# Fitting an antibody to a charged surface of a bacterial cupin

A surface rich in charged side chains poses a chemical problem: water already solvates these groups well, so a binder must repay the cost of displacing it. The site on this bacterial cupin was such a surface, with glutamates and arginines interspersed with a histidine and several nonpolar residues.

Target sequence: MTQPIHPVGGATFDLAAVEREMRREDAYQREGHTARTLVREPDLRIVLIVMKAGARMAEHRASETVSVHALSGHVRLRLPDKTVELPFGRLLVLEKGLRHDVEAIEESAFLLTLGWKSP

Starting antibody Fv: VH: QVQLQQSGPRLVRPSQTLSLTCAISGDSITENYSFWSWIRQSPSRGLEWLGRTFVGSDPFNDYAVSVKSRITVNPDTSRNQFTLQLNSVTPEDTALYYCARKYVTRGSSGSYFDYWGQGTLVTVSS VL: QSALTQPASVSGSPGQSITISCTGTSSDVRIDESVSWYQQHPDKAPKVLLYEVSKRASGVSSRFSGSKSGNTASLTISGLQAEDQADYHCSSRARRNPTVFGGGTKLTVL

All structures and outcomes described here were predicted by computer and judged at the interface, not measured. Residues are numbered sequentially along each chain, rather than by an antibody convention. Each trial introduced a mutation into the parent, meaning the best design up to that point, and was compared with it.

## 1. Heavy-chain F54→E

Heavy-chain F54→E, in CDR-H2, made the modelled interface deteriorate sharply, and the parent was kept. The phenylalanine had rested against target H74 and I105. The mutant could not be placed reliably on the target, so its contacts remained unknown. A plausible cause was the exchange of a broad nonpolar ring for a carboxylate, which is costly to bury and may have been repelled by nearby target E85.

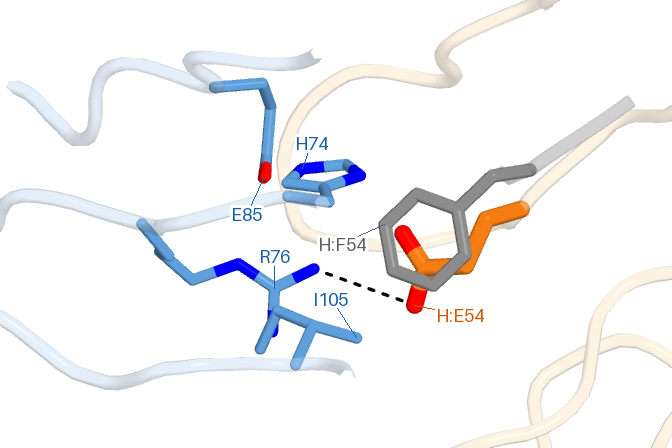
Heavy-chain F54→E, with the old side chain in gray, the new one in orange, and target H74, R76, E85 and I105 in blue. Throughout, dashed lines are the polar contacts of just the one model drawn; the text counts only contacts that most of the models share.

## 2. Light-chain R30→E

Light-chain R30→E, a charge reversal in CDR-L1, left the modelled interface about the same. The arginine had lain against target R20, bringing positive charges together. Glutamate kept the packing and formed a salt bridge. The contacts did not explain why this apparently better pairing brought no gain, and the mutation was set aside.

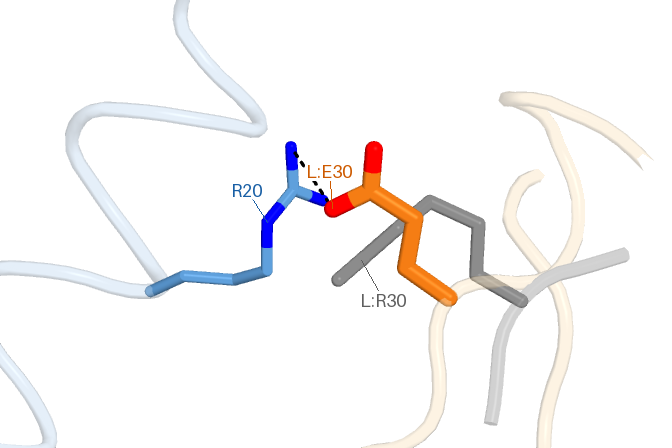
Heavy-chain and light-chain aside, this close-up shows light-chain R30→E beside target R20.

## 3. Heavy-chain N32→S

With heavy-chain N32→S, in CDR-H1, the modelled interface was essentially unchanged. Asparagine had hydrogen-bonded to target R76, whereas the shorter serine made no persistent contact. The neutral hydrogen bond therefore seemed to contribute little, perhaps because water could replace it. The parent stayed as it was.

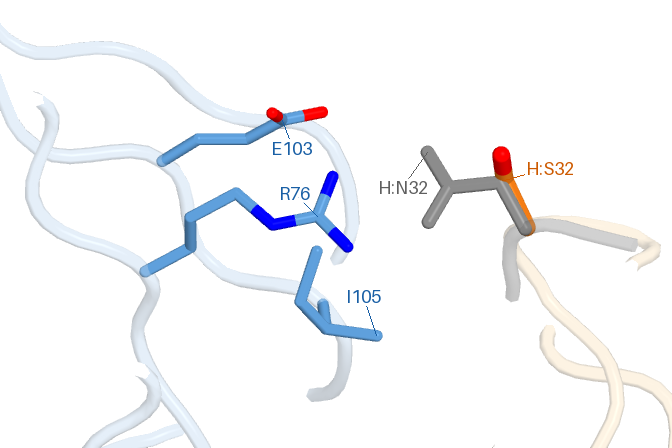
Heavy-chain N32→S with target R76, E103 and I105.

## 4. Heavy-chain N32→D

Heavy-chain N32→D, at the same position, improved the modelled interface. The hydrogen bond to target R76 became a salt bridge. Aspartate is nearly the same shape as asparagine but offers a negative charge to the arginine's guanidinium group. Since neutral asparagine and serine had fared alike, charge was the likely source of the gain. This variant became the parent.

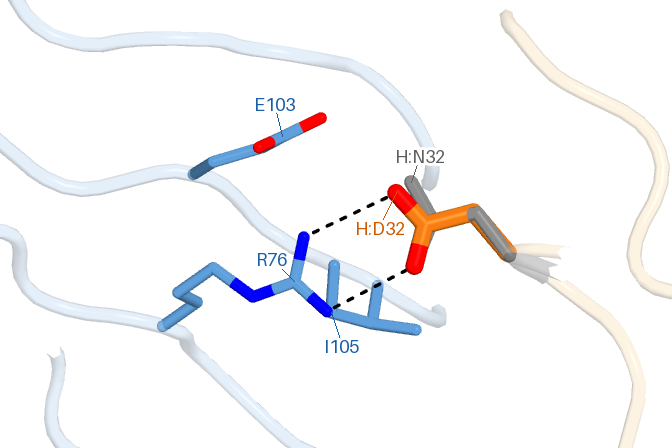
Heavy-chain N32→D with target R76, E103 and I105.

## 5. Heavy-chain G107→N

Heavy-chain G107→N, in CDR-H3, made little difference to the modelled interface and was not retained. Both residues formed a backbone-to-backbone hydrogen bond with target A53. Such a bond needs no particular side chain, provided the loop can hold its shape, and the added amide found no partner of its own on the target.

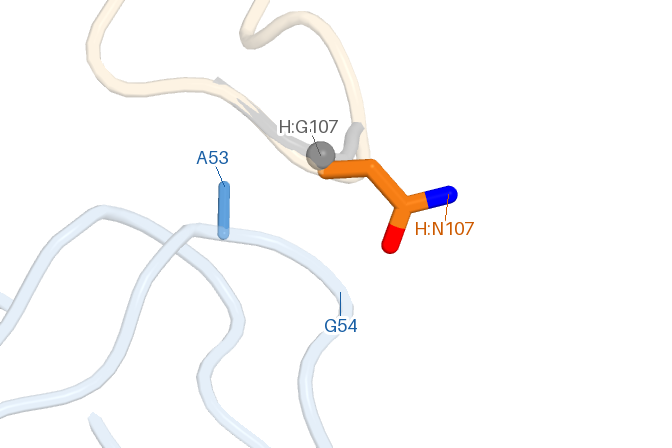
Heavy-chain G107→N near target A53 and G54.

## 6. Light-chain R95→N

After light-chain R95→N, in CDR-L3, the modelled interface held steady. In the parent, arginine had packed against target A16 and formed a salt bridge with target E19; asparagine only grazed A16. Light-chain R93 also lost its packing and hydrogen bond with target E107, while heavy-chain S57 traded a hydrogen bond to target T83 for packing against target E85. These losses carried no evident penalty, suggesting that the contacts were dispensable. The parent kept its arginine.

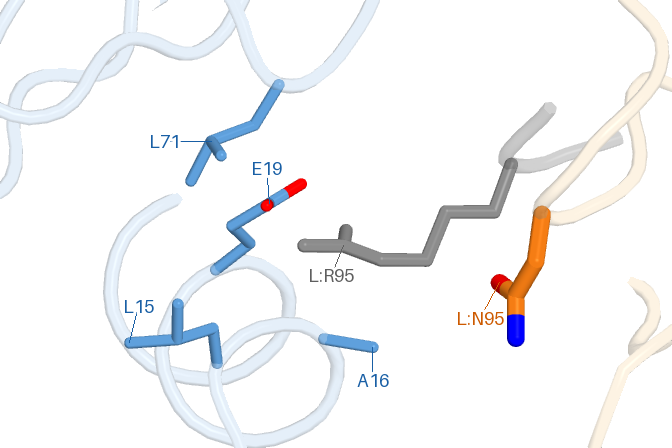
Light-chain R95→N with target L15, A16, E19 and L71.

## 7. Heavy-chain S57→G

Heavy-chain S57→G, in CDR-H2, left the modelled interface much as before. Serine had lain against target T83 and hydrogen-bonded both to its backbone and to target E85. Glycine, lacking a side chain, merely brushed target R76 and E85. The serine's polar contacts may have been worth little more than the bonds to water they replaced. The mutation was not carried forward.

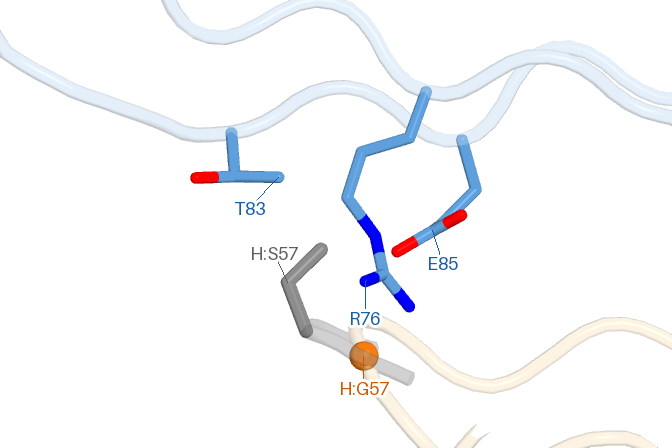
Heavy-chain S57→G with target R76, T83 and E85.

## 8. Heavy-chain S57→T

With heavy-chain S57→T, the modelled interface neither improved nor deteriorated appreciably. Threonine, which also bears a hydroxyl, preserved the hydrogen bonding to target E85 but lost the contacts with target T83. Taken with the glycine result, this pointed to a position tolerant of small residues. Serine remained in the parent.

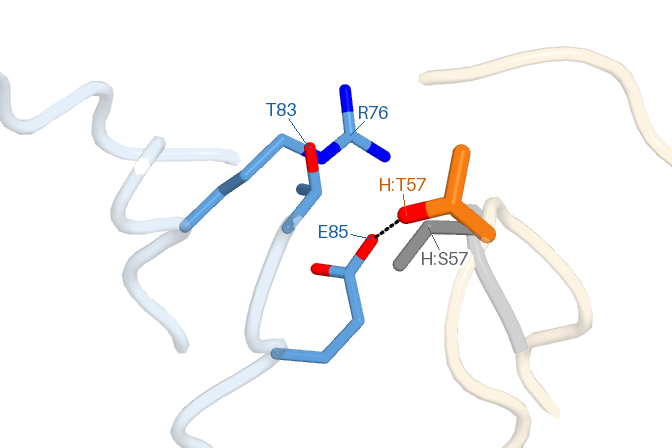
Heavy-chain S57→T with target R76, T83 and E85.

## 9. Heavy-chain F35→L

Heavy-chain F35→L, in CDR-H1, caused the modelled interface to deteriorate and was discarded. Phenylalanine had packed against target I105 and E106, but leucine scarcely reached E106. The antibody shifted, separating heavy-chain Y33 from target G54, and heavy-chain F54 from target H74 and I105. New contacts, from heavy-chain D32 to target R76 and from heavy-chain D58 to target V84 and E85, did not compensate. Hydrophobicity alone appeared insufficient here; the position probably needed the reach and flat face of a ring.

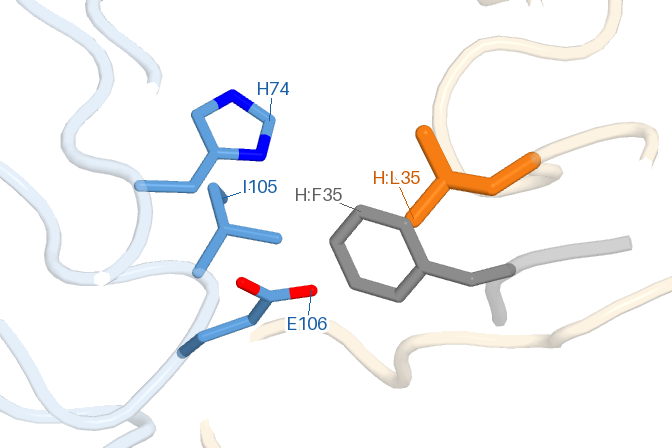
Heavy-chain F35→L with target H74, I105 and E106.

## 10. Heavy-chain T105→K

Heavy-chain T105→K, in CDR-H3, had no appreciable effect on the modelled interface. Threonine and lysine each made only glancing contact with target A53. Although the site was rich in glutamates, the new positive charge paired with none of them, and the parent was retained.

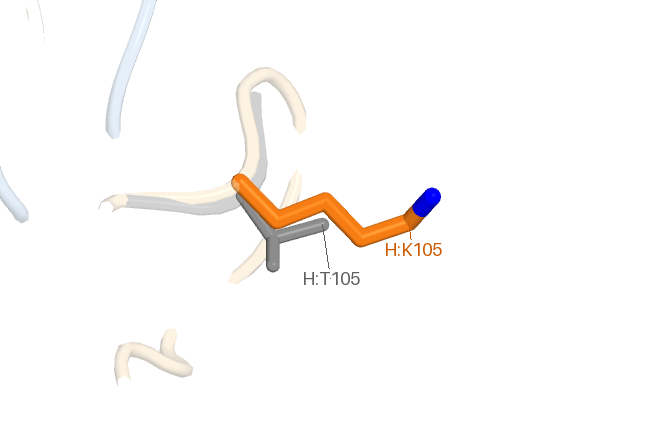
Close-up of heavy-chain T105→K.

## 11. Heavy-chain Y33→K

When heavy-chain Y33→K was introduced into CDR-H1, the modelled interface deteriorated. Tyrosine had packed against target G54 and I105 while hydrogen-bonding to target E103. Lysine might in principle have paired with that glutamate, but it formed no lasting contact. Heavy-chain S57 also lost hydrogen bonds to target T83 and E85, although trial 7 suggested these mattered little. The likelier cause was the loss of a rigid ring that supplied both packing and a well-placed hydroxyl. Tyrosine was kept.

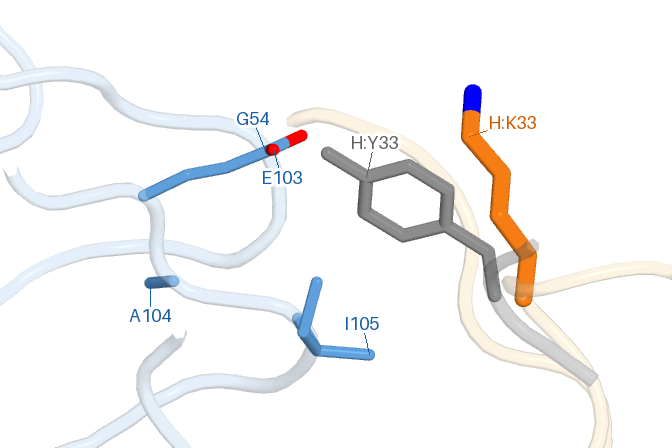
Heavy-chain Y33→K with target G54, E103, A104 and I105.

## 12. Heavy-chain V104→T

Heavy-chain V104→T, in CDR-H3, gave a modelled interface comparable to the parent's and was not adopted. Valine had rested on target E106; threonine did the same and also reached target A53. These branched side chains are similar in size, so shape may have mattered more than polarity here.

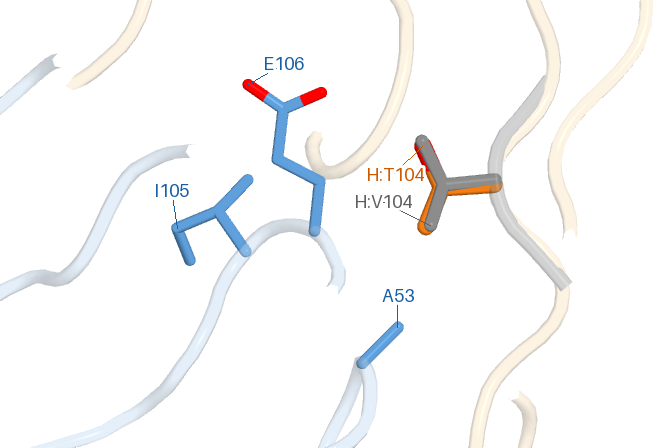
Heavy-chain V104→T with target A53, I105 and E106.

## 13. Heavy-chain F35→Y

Heavy-chain F35→Y, in CDR-H1, improved the modelled interface greatly, and the variant became the parent. Where phenylalanine had packed against target I105 and E106, tyrosine lay against target H74 and E106 and hydrogen-bonded to the histidine. Unlike leucine, it preserved the aromatic ring, and its hydroxyl suited an imidazole, which can donate or accept a hydrogen bond.

The antibody also settled into a different position. Heavy-chain Y33 gained packing against target E103, heavy-chain D58 hydrogen-bonded to the backbone of target E85, and the backbone of heavy-chain P59 bonded to target R90. In exchange, heavy-chain Y33 left target G54, heavy-chain F54 left target I105, and heavy-chain S57 lost its bond to target T83. The gain belonged to this mutation, but it may have reflected the wider rearrangement as well as the bond to the histidine.

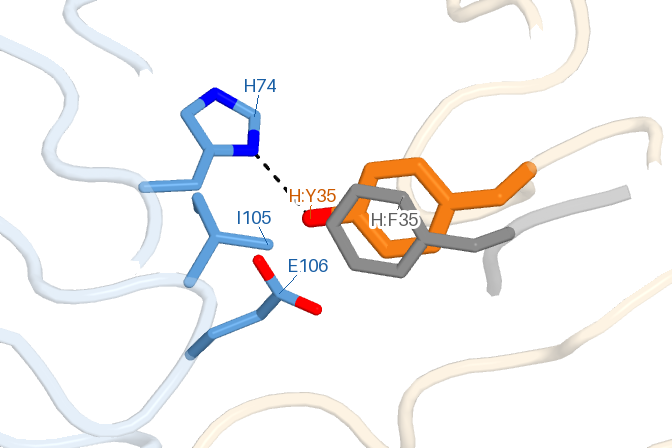
Heavy-chain F35→Y with target H74, I105 and E106.

## 14. Heavy-chain S109→A

Following heavy-chain S109→A, in CDR-H3, the modelled interface stayed about level. Serine had hydrogen-bonded to target E107 in the starting design, but in this parent it only skimmed target A53, as did alanine. Removing the hydroxyl thus broke no bond to the target. Elsewhere, heavy-chain D58 gained packing against target V84, while heavy-chain Y33 and V104 lost theirs against target E103 and I105, respectively. The mutation was dropped.

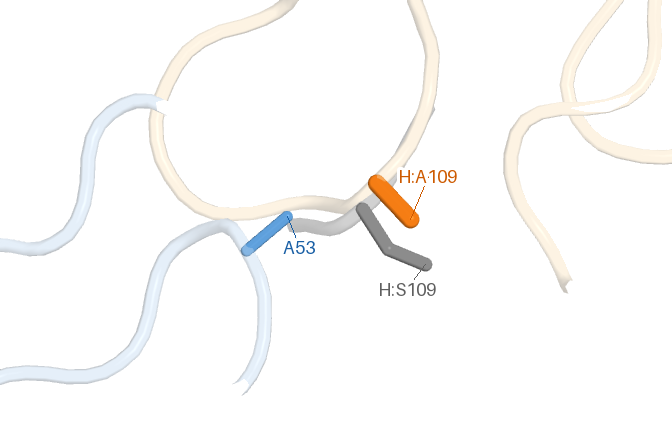
Heavy-chain S109→A beside target A53.

## 15. Light-chain A94→T

Light-chain A94→T, in CDR-L3, left the modelled interface effectively unaltered. Neither residue engaged the target consistently, so the added hydroxyl and methyl presumably had little to act on. Extra packing, of heavy-chain D58 against target V84 and light-chain R95 against target E19, brought no clear benefit, and the parent stood.

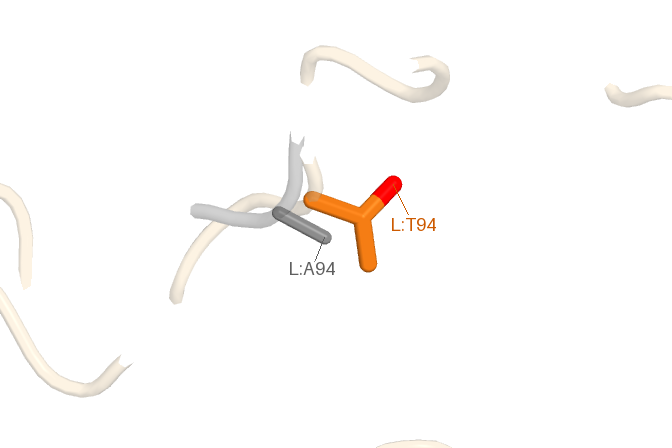
Close-up of light-chain A94→T.

## The resulting design

The best design was the variant from trial 13, carrying heavy-chain N32→D and F35→Y. Its modelled interface was greatly improved over the start and was predicted with confidence.

Final sequence: VH: QVQLQQSGPRLVRPSQTLSLTCAISGDSITEDYSYWSWIRQSPSRGLEWLGRTFVGSDPFNDYAVSVKSRITVNPDTSRNQFTLQLNSVTPEDTALYYCARKYVTRGSSGSYFDYWGQGTLVTVSS VL: QSALTQPASVSGSPGQSITISCTGTSSDVRIDESVSWYQQHPDKAPKVLLYEVSKRASGVSSRFSGSKSGNTASLTISGLQAEDQADYHCSSRARRNPTVFGGGTKLTVL

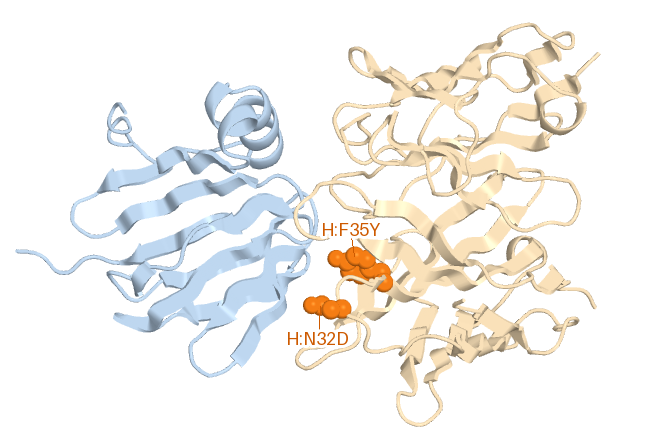
The final complex, with the target in pale blue, the antibody in pale orange, and the side chains introduced by heavy-chain N32→D and F35→Y as orange spheres.

## What the predictions favored

The predictions favored a cluster of heavy-chain aromatic residues over target H74, I105 and the neighboring glutamates: tyrosine at 33, tyrosine at 35 and phenylalanine at 54. The rings supplied packing, and the tyrosines also hydrogen-bonded to target E103 and H74. Beside this cluster, heavy-chain position 32 did best with a negative charge facing target R76.

Other salt bridges surrounded the cluster in the final model, including heavy-chain R52 with target E106, heavy-chain D58 with target R90, and light-chain R93 with target E107, although no trial tested these positions. Heavy-chain positions 57, 104, 105, 107 and 109 and light-chain positions 30, 94 and 95 tolerated the mutations tried, so a contact gained or lost was not by itself a reliable guide.

The changes to avoid were those that replaced a central ring with a charged or smaller aliphatic side chain. For predicted binding to this cupin, the favored approach was to preserve the rings and add polar groups within or beside the cluster, where a complementary target residue lay in reach.